# Antibody Fv variants against a DUF2158 domain-containing protein

Target, a DUF2158 domain-containing protein from Pseudomonadota: MEFKPGDVVRLKSGGPAMTVESVGDHYMTGETGVTCVWFEKVGNKSNNKRERFSPVVLEHFKPGIGAISVRR

Starting Fv, with heavy (HC) and light (LC) chains each numbered sequentially: VH: QVQLQQSGPRLVRPSQTLSLTCAISGDSVSSQGMVWSWIRQSPSRGLEWLGRTMYKGRWYNDYAVSVKSRITVNPDTSRNQFTLQLNSVTPEDTALYYCARYHGIWLSYDIWGQGTLVTVSS VL: QSALTQPASVSGSPGQSITISCTGTSSNIGSSDYVSWYQQHPDKAPKVLLYEVDRQASGVSSRFSGSKSGNTASLTISGLQAEDQADYHCSSDAGKNTEVFGGGTKLTVL

Modelled complex:
Amino acid sequence: MEFKPGDVVRLKSGGPAMTVESVGDHYMTGETGVTCVWFEKVGNKSNNKRERFSPVVLEHFKPGIGAISVRR
Amino acid sequence: QVQLQQSGPRLVRPSQTLSLTCAISGDSVSSQGMVWSWIRQSPSRGLEWLGRTMYKGRWYNDYAVSVKSRITVNPDTSRNQFTLQLNSVTPEDTALYYCARYHGIWLSYDIWGQGTLVTVSS
Amino acid sequence: QSALTQPASVSGSPGQSITISCTGTSSNIGSSDYVSWYQQHPDKAPKVLLYEVDRQASGVSSRFSGSKSGNTASLTISGLQAEDQADYHCSSDAGKNTEVFGGGTKLTVL
């Protein structure tokens, strides 16, 4: 519910960082969805991925801050 | 197994009200994540979405702009059905009428009624 | 007039591939990935083939595939079979909690 376009997120269970493209309610069911985009590497290929998620499975994610300067 | 069984008159006079019923077995009209729609089909217009009802903490109804002034879709939990009422019909409302379930997980109409051909004529 | 434009008819021979187009506007197909395709045989209700542009419904062959570019969605049927002869309908989210359908395309398998 607190997601907006441009936010960096990931699944609460783990997985790749994703960027929020849009947030909106499904036109027929009224359920809120968060559309995310990311790259997926399989071997030496990079594929664009796009998927809609429930807000409850996502969390904000800041990969650069936590990984480089402040954590050992 | 989910089934939708339609009933209602096949002939309606101009200016009268068209009323159709869609009875549901194997599911509930108030099931979360399901949407119940009326869709009609004619040779000149193809498929035309008319409106829907759904339960999400309360009942939500939405209708196509083209019929919004004349249409009502009503759920009935006690009979496990939903109805179409289309007022002030004209011959242009002659069509094959379907009820259908929109599945909230598969995001499409996965179950359809058998269809009711309604003729609007004098 | 249908809100989404489909060709009235298309034809192909067994084993070939064909593509059916569905053209809308920036208010429907151009702004939403909620695009579905339905197959309808004579005297039968429509049956869903694809949803969300390119996802096959349960039990639907991978011979049916979908795509979208700009305001146009496409259904491709590969390896045509006689039983593919039917009417095909597209649908789209049309905003404000509404939905629109195309006018339908009759596929003839020759």
């Amino acid at each position: 519910m607190e997601f907006k376009p441009g936010d960096v997120v990931r699944l609460k269970s783990g997985g790749p960082a994703m960027t929020v493209e849009s947030v909106g309610d499904h036109y027929m069911t009224g359920e809120t969805g968060v559309t995310c985009v990311w790259f997926e590497k399989v071997g030496n290929k990079s594929n664009n991925k796009r998927e809609r998620f429930s807000p409850v499975v996502l969390e904000h994610f800041k990969p650069g801050i936590g990984a480089i300067s402040v954590r050992r | 197994q989910v089934q939708l069984q339609q009933s209602g008159p096949r002939l309606v006079r101009p200016s009268q009200t068209l009323s159709l019923t869609c009875a549901i077995s194997g599911d509930s009209v108030s099931s979360q994540g399901m949407v119940w729609s009326w869709i009609r089909q004619s040779p000149s217009r193809g498929l035309e979405w008319l409106g829907r009802t759904m339960y999400k903490g309360r009942w939500y109804n939405d209708y196509a702009v083209s019929v919004k002034s004349r249409i009502t879709v009503n759920p009935d939990t006690s009979r496990n059905q939903f109805t179409l009422q289309l007022n002030s019909v004209t011959p242009e409302d002659t069509a094959l009428y379907y009820c259908a379930r929109y599945h909230g997980i598969w995001l499409s109409y996965d179950i359809w009624g058998q269809g009711t051909l309604v003729t609007v004529s004098s | 007039q249908s809100a989404l434009t489909q060709p009235a008819s298309v034809s192909g021979s067994p084993g070939q591939s064909i593509t059916i187009s569905c053209t809308g506007t920036s208010s429907n197909i151009g702004s939403s990935d909620y695009v579905s395709w339905y197959q309808q045989h004579p005297d039968k209700a429509p049956k869903v083939l694809l949803y969300e542009v390119d996802r096959q419904a349960s039990g639907v062959s991978s011979r049916f595939s979908g795509s979208k570019s700009g305001n146009t969605a496409s259904l491709t049927i590969s390896g045509l079979q006689a039983e593919d002869q039917a009417d095909y309908h597209c649908s789209s989210d049309a905003g404000k909690n509404t939905e629109v359908f195309g006018g339908g395309t009759k596929l003839t398998v020759l």

All structures and binding effects here were computed, not measured, and may be mistaken.

Step 1. In terms of predicted binding, LC E99K was a large step backward from the starting baseline. In CDR-L3, Glu99 had hydrogen-bonded to target Tyr27 and rested against it and Met28. With lysine, the complex could not be modelled reliably, perhaps because an amine cannot replace a carboxylate as a hydrogen-bond acceptor.

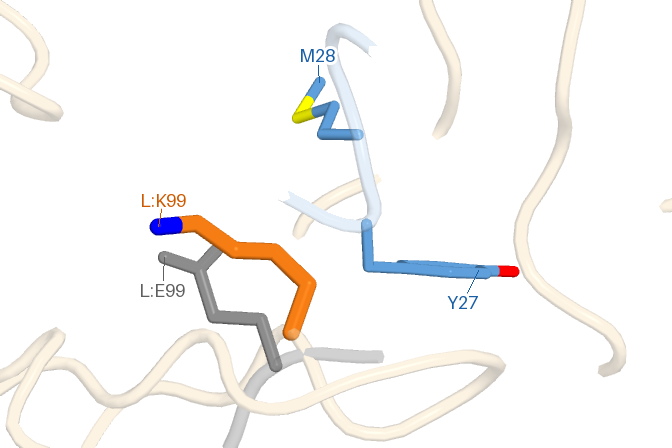
LC E99K beside target Tyr27 and Met28, with the old side chain gray, the new one orange and target residues blue. Each close-up shows one of several predicted models, with close polar atoms joined by dashes; the text goes by what most predictions agree on, which may be fewer bonds.

Step 2. In the HC R52H variant, predicted recognition of the target was better, and it became the baseline. Both CDR-H2 residues touched target Met28, but the binder shifted. HC Gln32 gained a hydrogen bond to target Glu31, HC Met54 reached target Met28, and HC Lys56 traded its bond to the target Gly30 backbone for contact with Thr29. HC Val35 and Trp49 lost touch with target Thr29 and Met28, respectively. The compact histidine may have let this target loop settle more comfortably.

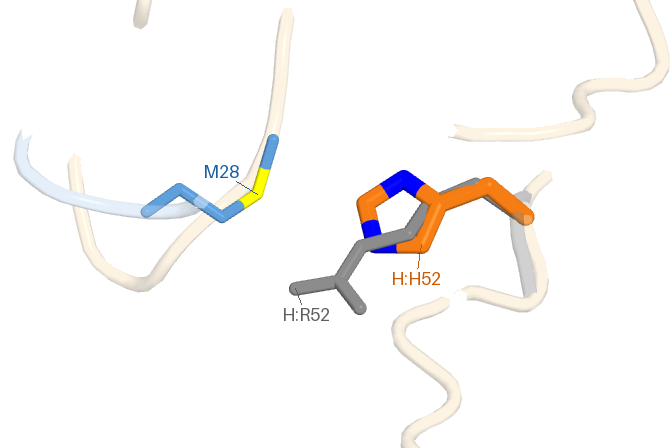
HC R52H beside target Met28, with the old binder laid onto the new pose.

Step 3. The HC G33S mutant looked like a major setback in the predictions. Gly33 in CDR-H1 had only grazed target Thr29 and Glu31, yet serine left the binder's placement uncertain. The site may lack room for a side chain or need glycine's backbone flexibility.

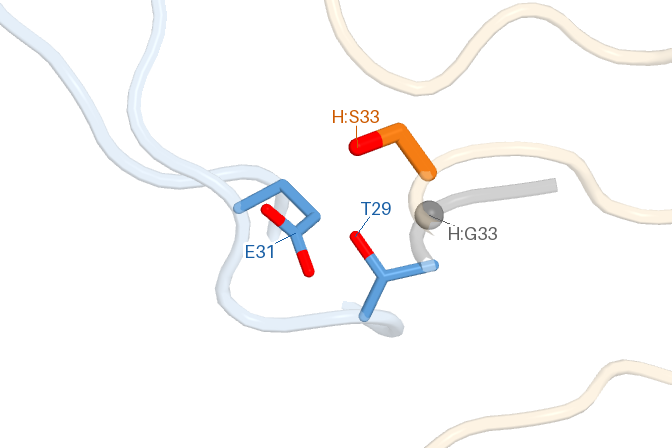
HC G33S beside target Thr29 and Glu31.

Step 4. Next came LC Y51F, which was predicted to hurt binding badly. This framework tyrosine had leaned on target Arg52, and removing its hydroxyl left no dependable binding arrangement. That suggested a need for a polar group, although the packing contact alone did not explain the loss.

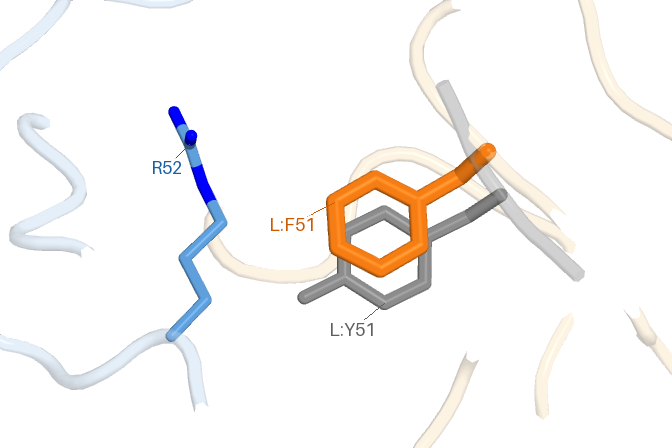
LC Y51F beside target Arg52.

Step 5. The expected effect of LC R55E was much weaker binding. Arg55 in CDR-L2 had lain against target Arg50 despite their like charges. Glutamate might have paired with that arginine, but no clear docking emerged, so an opposite charge was apparently not enough.

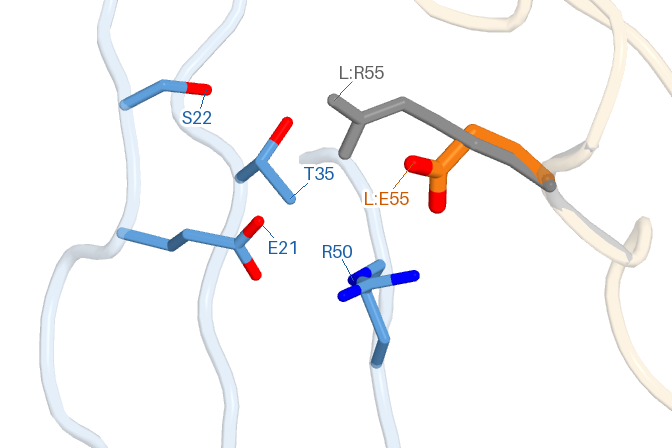
LC R55E laid onto the earlier pose, near target Thr35 and Arg50.

Step 6. The computed read on HC V29I/M54Y was a large loss in affinity. Val29 in CDR-H1 had made no lasting target contact, while Met54 in CDR-H2 had covered target Met28 and Thr29. The variant could not be placed with certainty. A stiff ring might have crowded the target loop, but neither edit was tested alone.

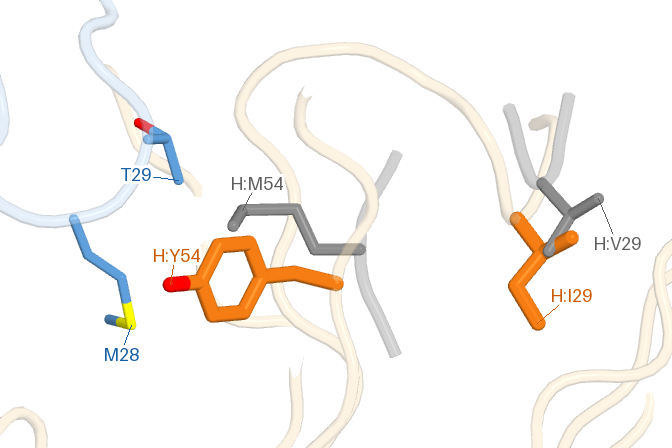
HC V29I/M54Y with target Met28 and Thr29.

Step 7. For modelled binding, HC H52M was far behind the baseline. Histidine had sat against target Met28, whereas methionine gave no well-defined complex. Hydrophobicity alone did not seem to satisfy this position, even opposite another methionine.

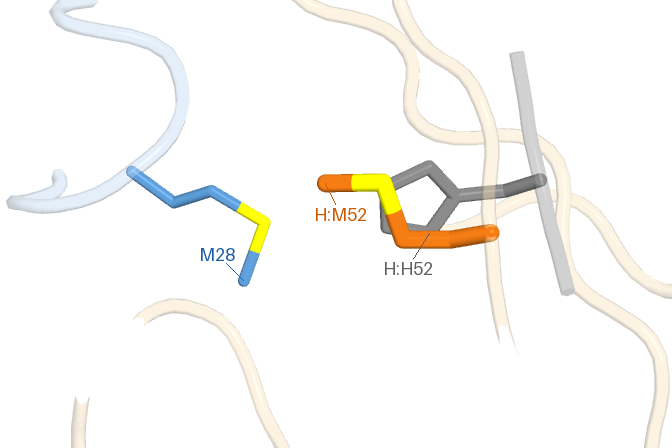
HC H52M beside target Met28.

Step 8. In the HC H52F variant, computed recognition was much poorer. Phenylalanine kept a ring where histidine had met target Met28, but the binding mode became uncertain. With arginine and methionine also trailing, histidine's small size and polarity may both have mattered.

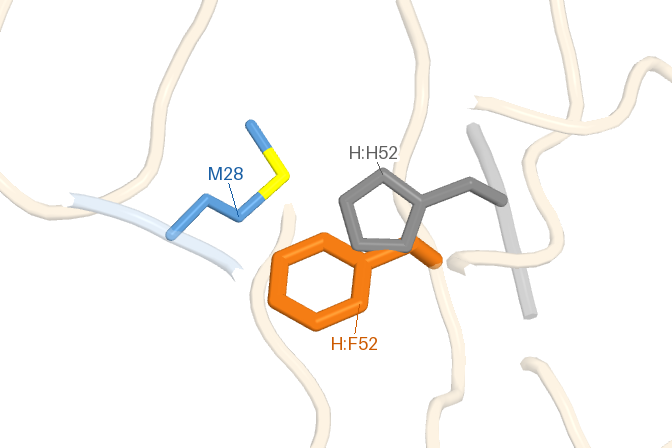
HC H52F beside target Met28.

Step 9. The HC I105T/LC E52Q mutant looked far worse in the predictions. Ile105 in CDR-H3 had nestled among target Glu31, Arg52, Phe53 and Ser54, with a backbone hydrogen bond to Arg52. LC Glu52 had formed a salt bridge to the same arginine. The edits removed nonpolar bulk and a negative charge together, and either could explain why no trustworthy complex resulted.

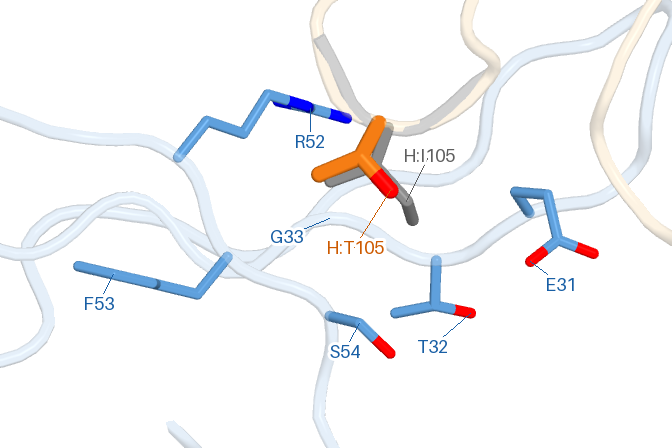
HC I105T laid onto the earlier pose, near target Glu31, Arg52, Phe53 and Ser54.

Step 10. Next came HC Q32R/LC R55F, which was predicted to help binding and became the baseline. HC Arg32 replaced a hydrogen bond to target Glu31 with a salt bridge and close packing. LC Phe55 removed the like-charge pairing with target Arg50 and lay across Thr35, Arg50 and Glu51. LC Tyr51 gained hydrogen bonds to target Glu51 and the Arg52 backbone, and LC Asp54 paired with target Arg50, while HC Ile105 left target Glu31. Both edits made chemical sense, but their contributions could not be separated.

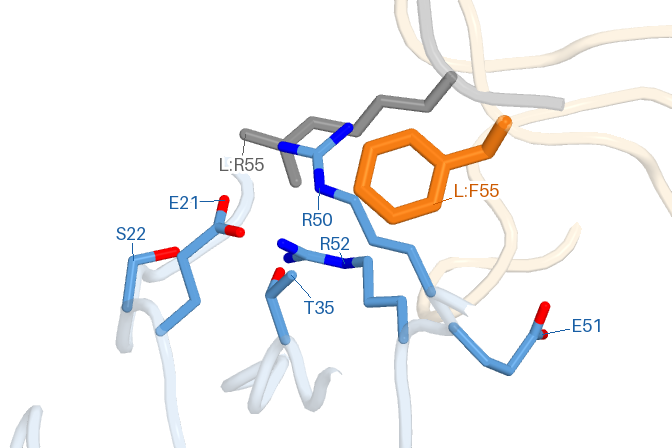
LC R55F near target Thr35, Arg50, Glu51 and Arg52.

Step 11. The expected effect of HC K56Q/LC Y34T was far weaker binding. Lys56 in CDR-H2 had hydrogen-bonded to the target Met28 backbone and touched Thr29, while Tyr34 in CDR-L1 had rested on target His26. The shorter replacements may have fallen short of these partners, though the modelled complex was too uncertain to tell.

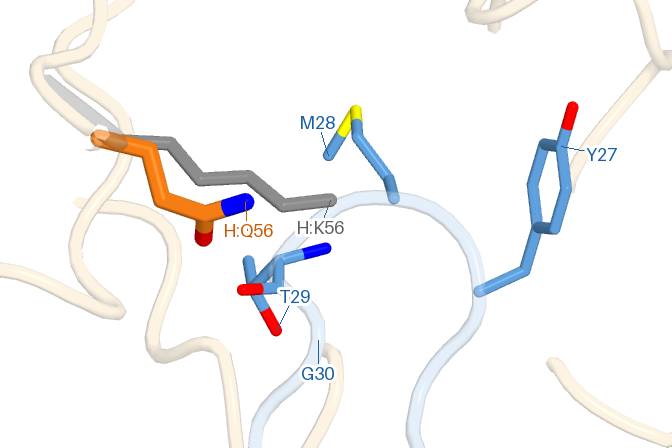
HC K56Q laid onto the earlier pose, near target Tyr27 through Gly30.

Step 12. The computed read on LC S31R/D93R was a steep drop in affinity. Neither original residue had held a stable target contact, and LC Arg31 made none either. Arg93 in CDR-L3 reached target Met28, while HC Tyr102 moved from target His26 to Met28. That rearrangement or the added positive charge may have been responsible.

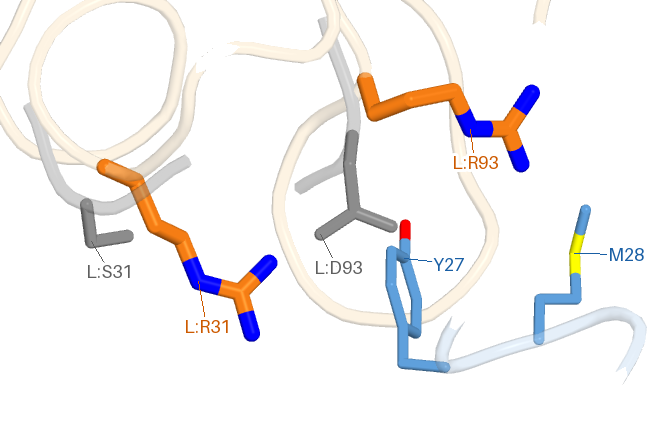
LC S31R/D93R with target Tyr27 and Met28.

Step 13. In terms of predicted binding, HC K56T/I105H was a long step backward. HC Lys56 had held target Met28 and Thr29, and HC Ile105 had fitted along target Arg52, Phe53 and Ser54. No convincing arrangement replaced these contacts. Both positions had now featured in different losing pairs, which suggested, without proving, that they mattered.

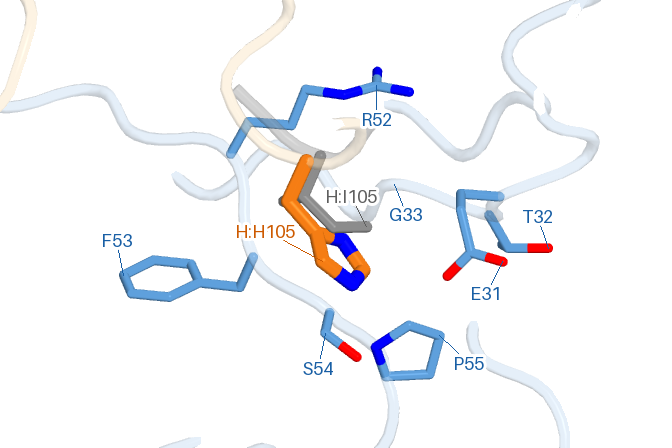
HC I105H laid onto the earlier pose, near target Arg52, Phe53 and Ser54.

Step 14. In the LC F55W variant, modelled recognition was much poorer. Tryptophan still covered target Thr35, Arg50 and Glu51. However, target Arg52 lost its backbone hydrogen bond with HC Ile105 and its contact with HC Leu107, and LC Tyr51 lost its bond to target Glu51. The larger ring may have pried neighbouring contacts apart.

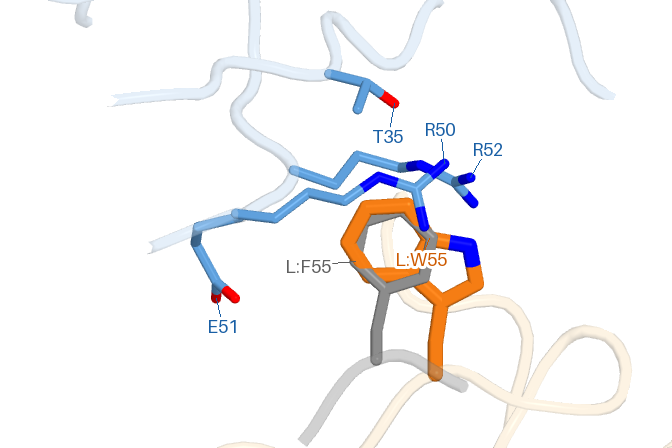
LC F55W beside target Thr35, Arg50, Glu51 and Arg52.

Step 15. The HC Y102H/LC Y34N mutant looked like a step backward in the predictions. Both tyrosines had touched target His26. His102 in CDR-H3 hydrogen-bonded to target His26 and Tyr27 and reached Met28, while LC Asn34 met target Tyr27. HC Lys56 switched its backbone partner from target Met28 to Thr29, and LC Tyr51 lost its bonds to target Glu51 and Arg52. The losses apparently outweighed the local gains.

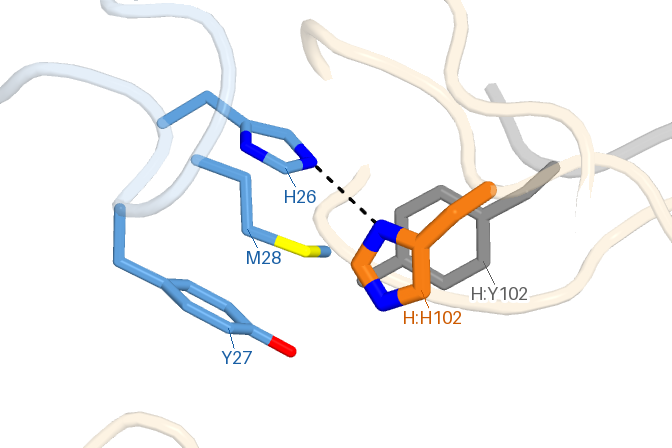
HC Y102H beside target His26, Tyr27 and Met28.

Step 16. Next came the reversion HC H52R, which was predicted to hurt binding. Arginine kept the contact with target Met28, which gained HC Tyr102 as a neighbour but lost LC Asn97. That exchange explained little, but the preference for histidine agreed with step 2.

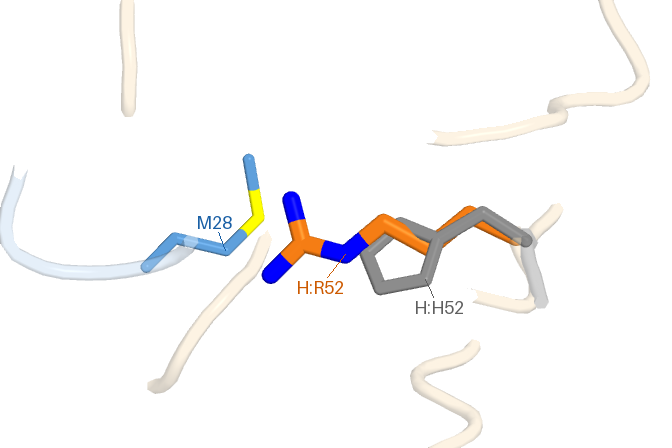
HC H52R beside target Met28.

Step 17. The expected effect of LC Y51N was stronger binding, and the edit was kept. Tyrosine had touched target Arg52 and hydrogen-bonded to its backbone and to Glu51, whereas asparagine bonded only to Arg52. LC Phe55 gained contact with target Arg52, HC Ile105 regained target Glu31, and LC Tyr34 bonded to the target Asp25 backbone, although LC Asp54 lost its salt bridge to target Arg50. Asparagine may have freed space while keeping the polarity that phenylalanine lacked.

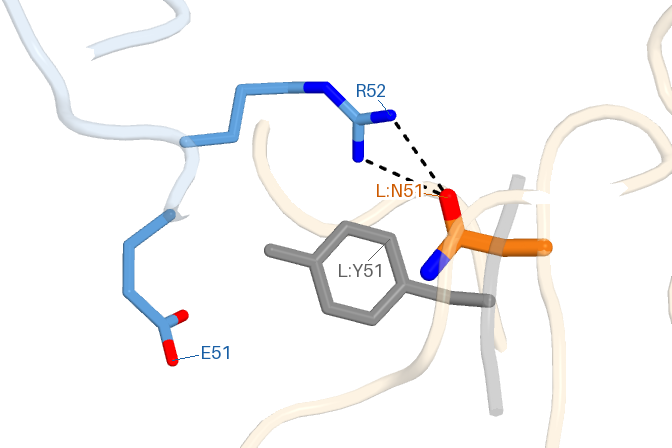
LC Y51N beside target Glu51 and Arg52.

The best design carried HC Q32R/R52H and LC Y51N/R55F, had a confidently modelled interface, and was predicted to bind far better than the start: VH: QVQLQQSGPRLVRPSQTLSLTCAISGDSVSSRGMVWSWIRQSPSRGLEWLGHTMYKGRWYNDYAVSVKSRITVNPDTSRNQFTLQLNSVTPEDTALYYCARYHGIWLSYDIWGQGTLVTVSS VL: QSALTQPASVSGSPGQSITISCTGTSSNIGSSDYVSWYQQHPDKAPKVLLNEVDFQASGVSSRFSGSKSGNTASLTISGLQAEDQADYHCSSDAGKNTEVFGGGTKLTVL

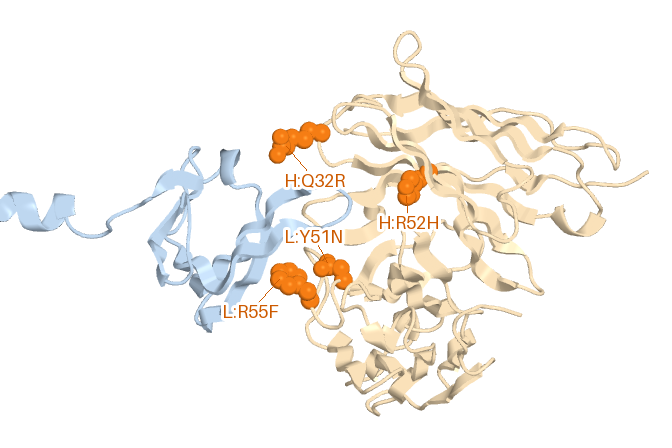
The whole final complex, with the target pale blue, the binder pale orange and side chains that differ from the start as orange spheres.

The predictions favored a binder that held the target's His26–Glu31 and Arg50–Ser54 stretches together. Target Met28 was best served by a compact, polar histidine at HC 52, alongside HC Val35, Met54 and Lys56. Tyrosines at HC 102 and LC 34 lay against target His26, and the positive HC Arg32 complemented target Glu31.

Around target Arg52, the favored design combined nonpolar HC Ile105 and Leu107, a hydrogen bond from HC Trp106 to the target backbone, acidic LC Glu52 and small, polar LC Asn51. A medium-sized aromatic at LC 55 covered the adjoining strand surface. Several of these preferences rested only on paired edits or modelled contacts.

The predictions disfavored serine in place of HC Gly33, lysine in place of LC Glu99, phenylalanine at LC 51, glutamate or tryptophan at LC 55, and arginine, methionine or phenylalanine at HC 52. They also went against variants that kept or added local contacts while loosening the hold on target Arg52.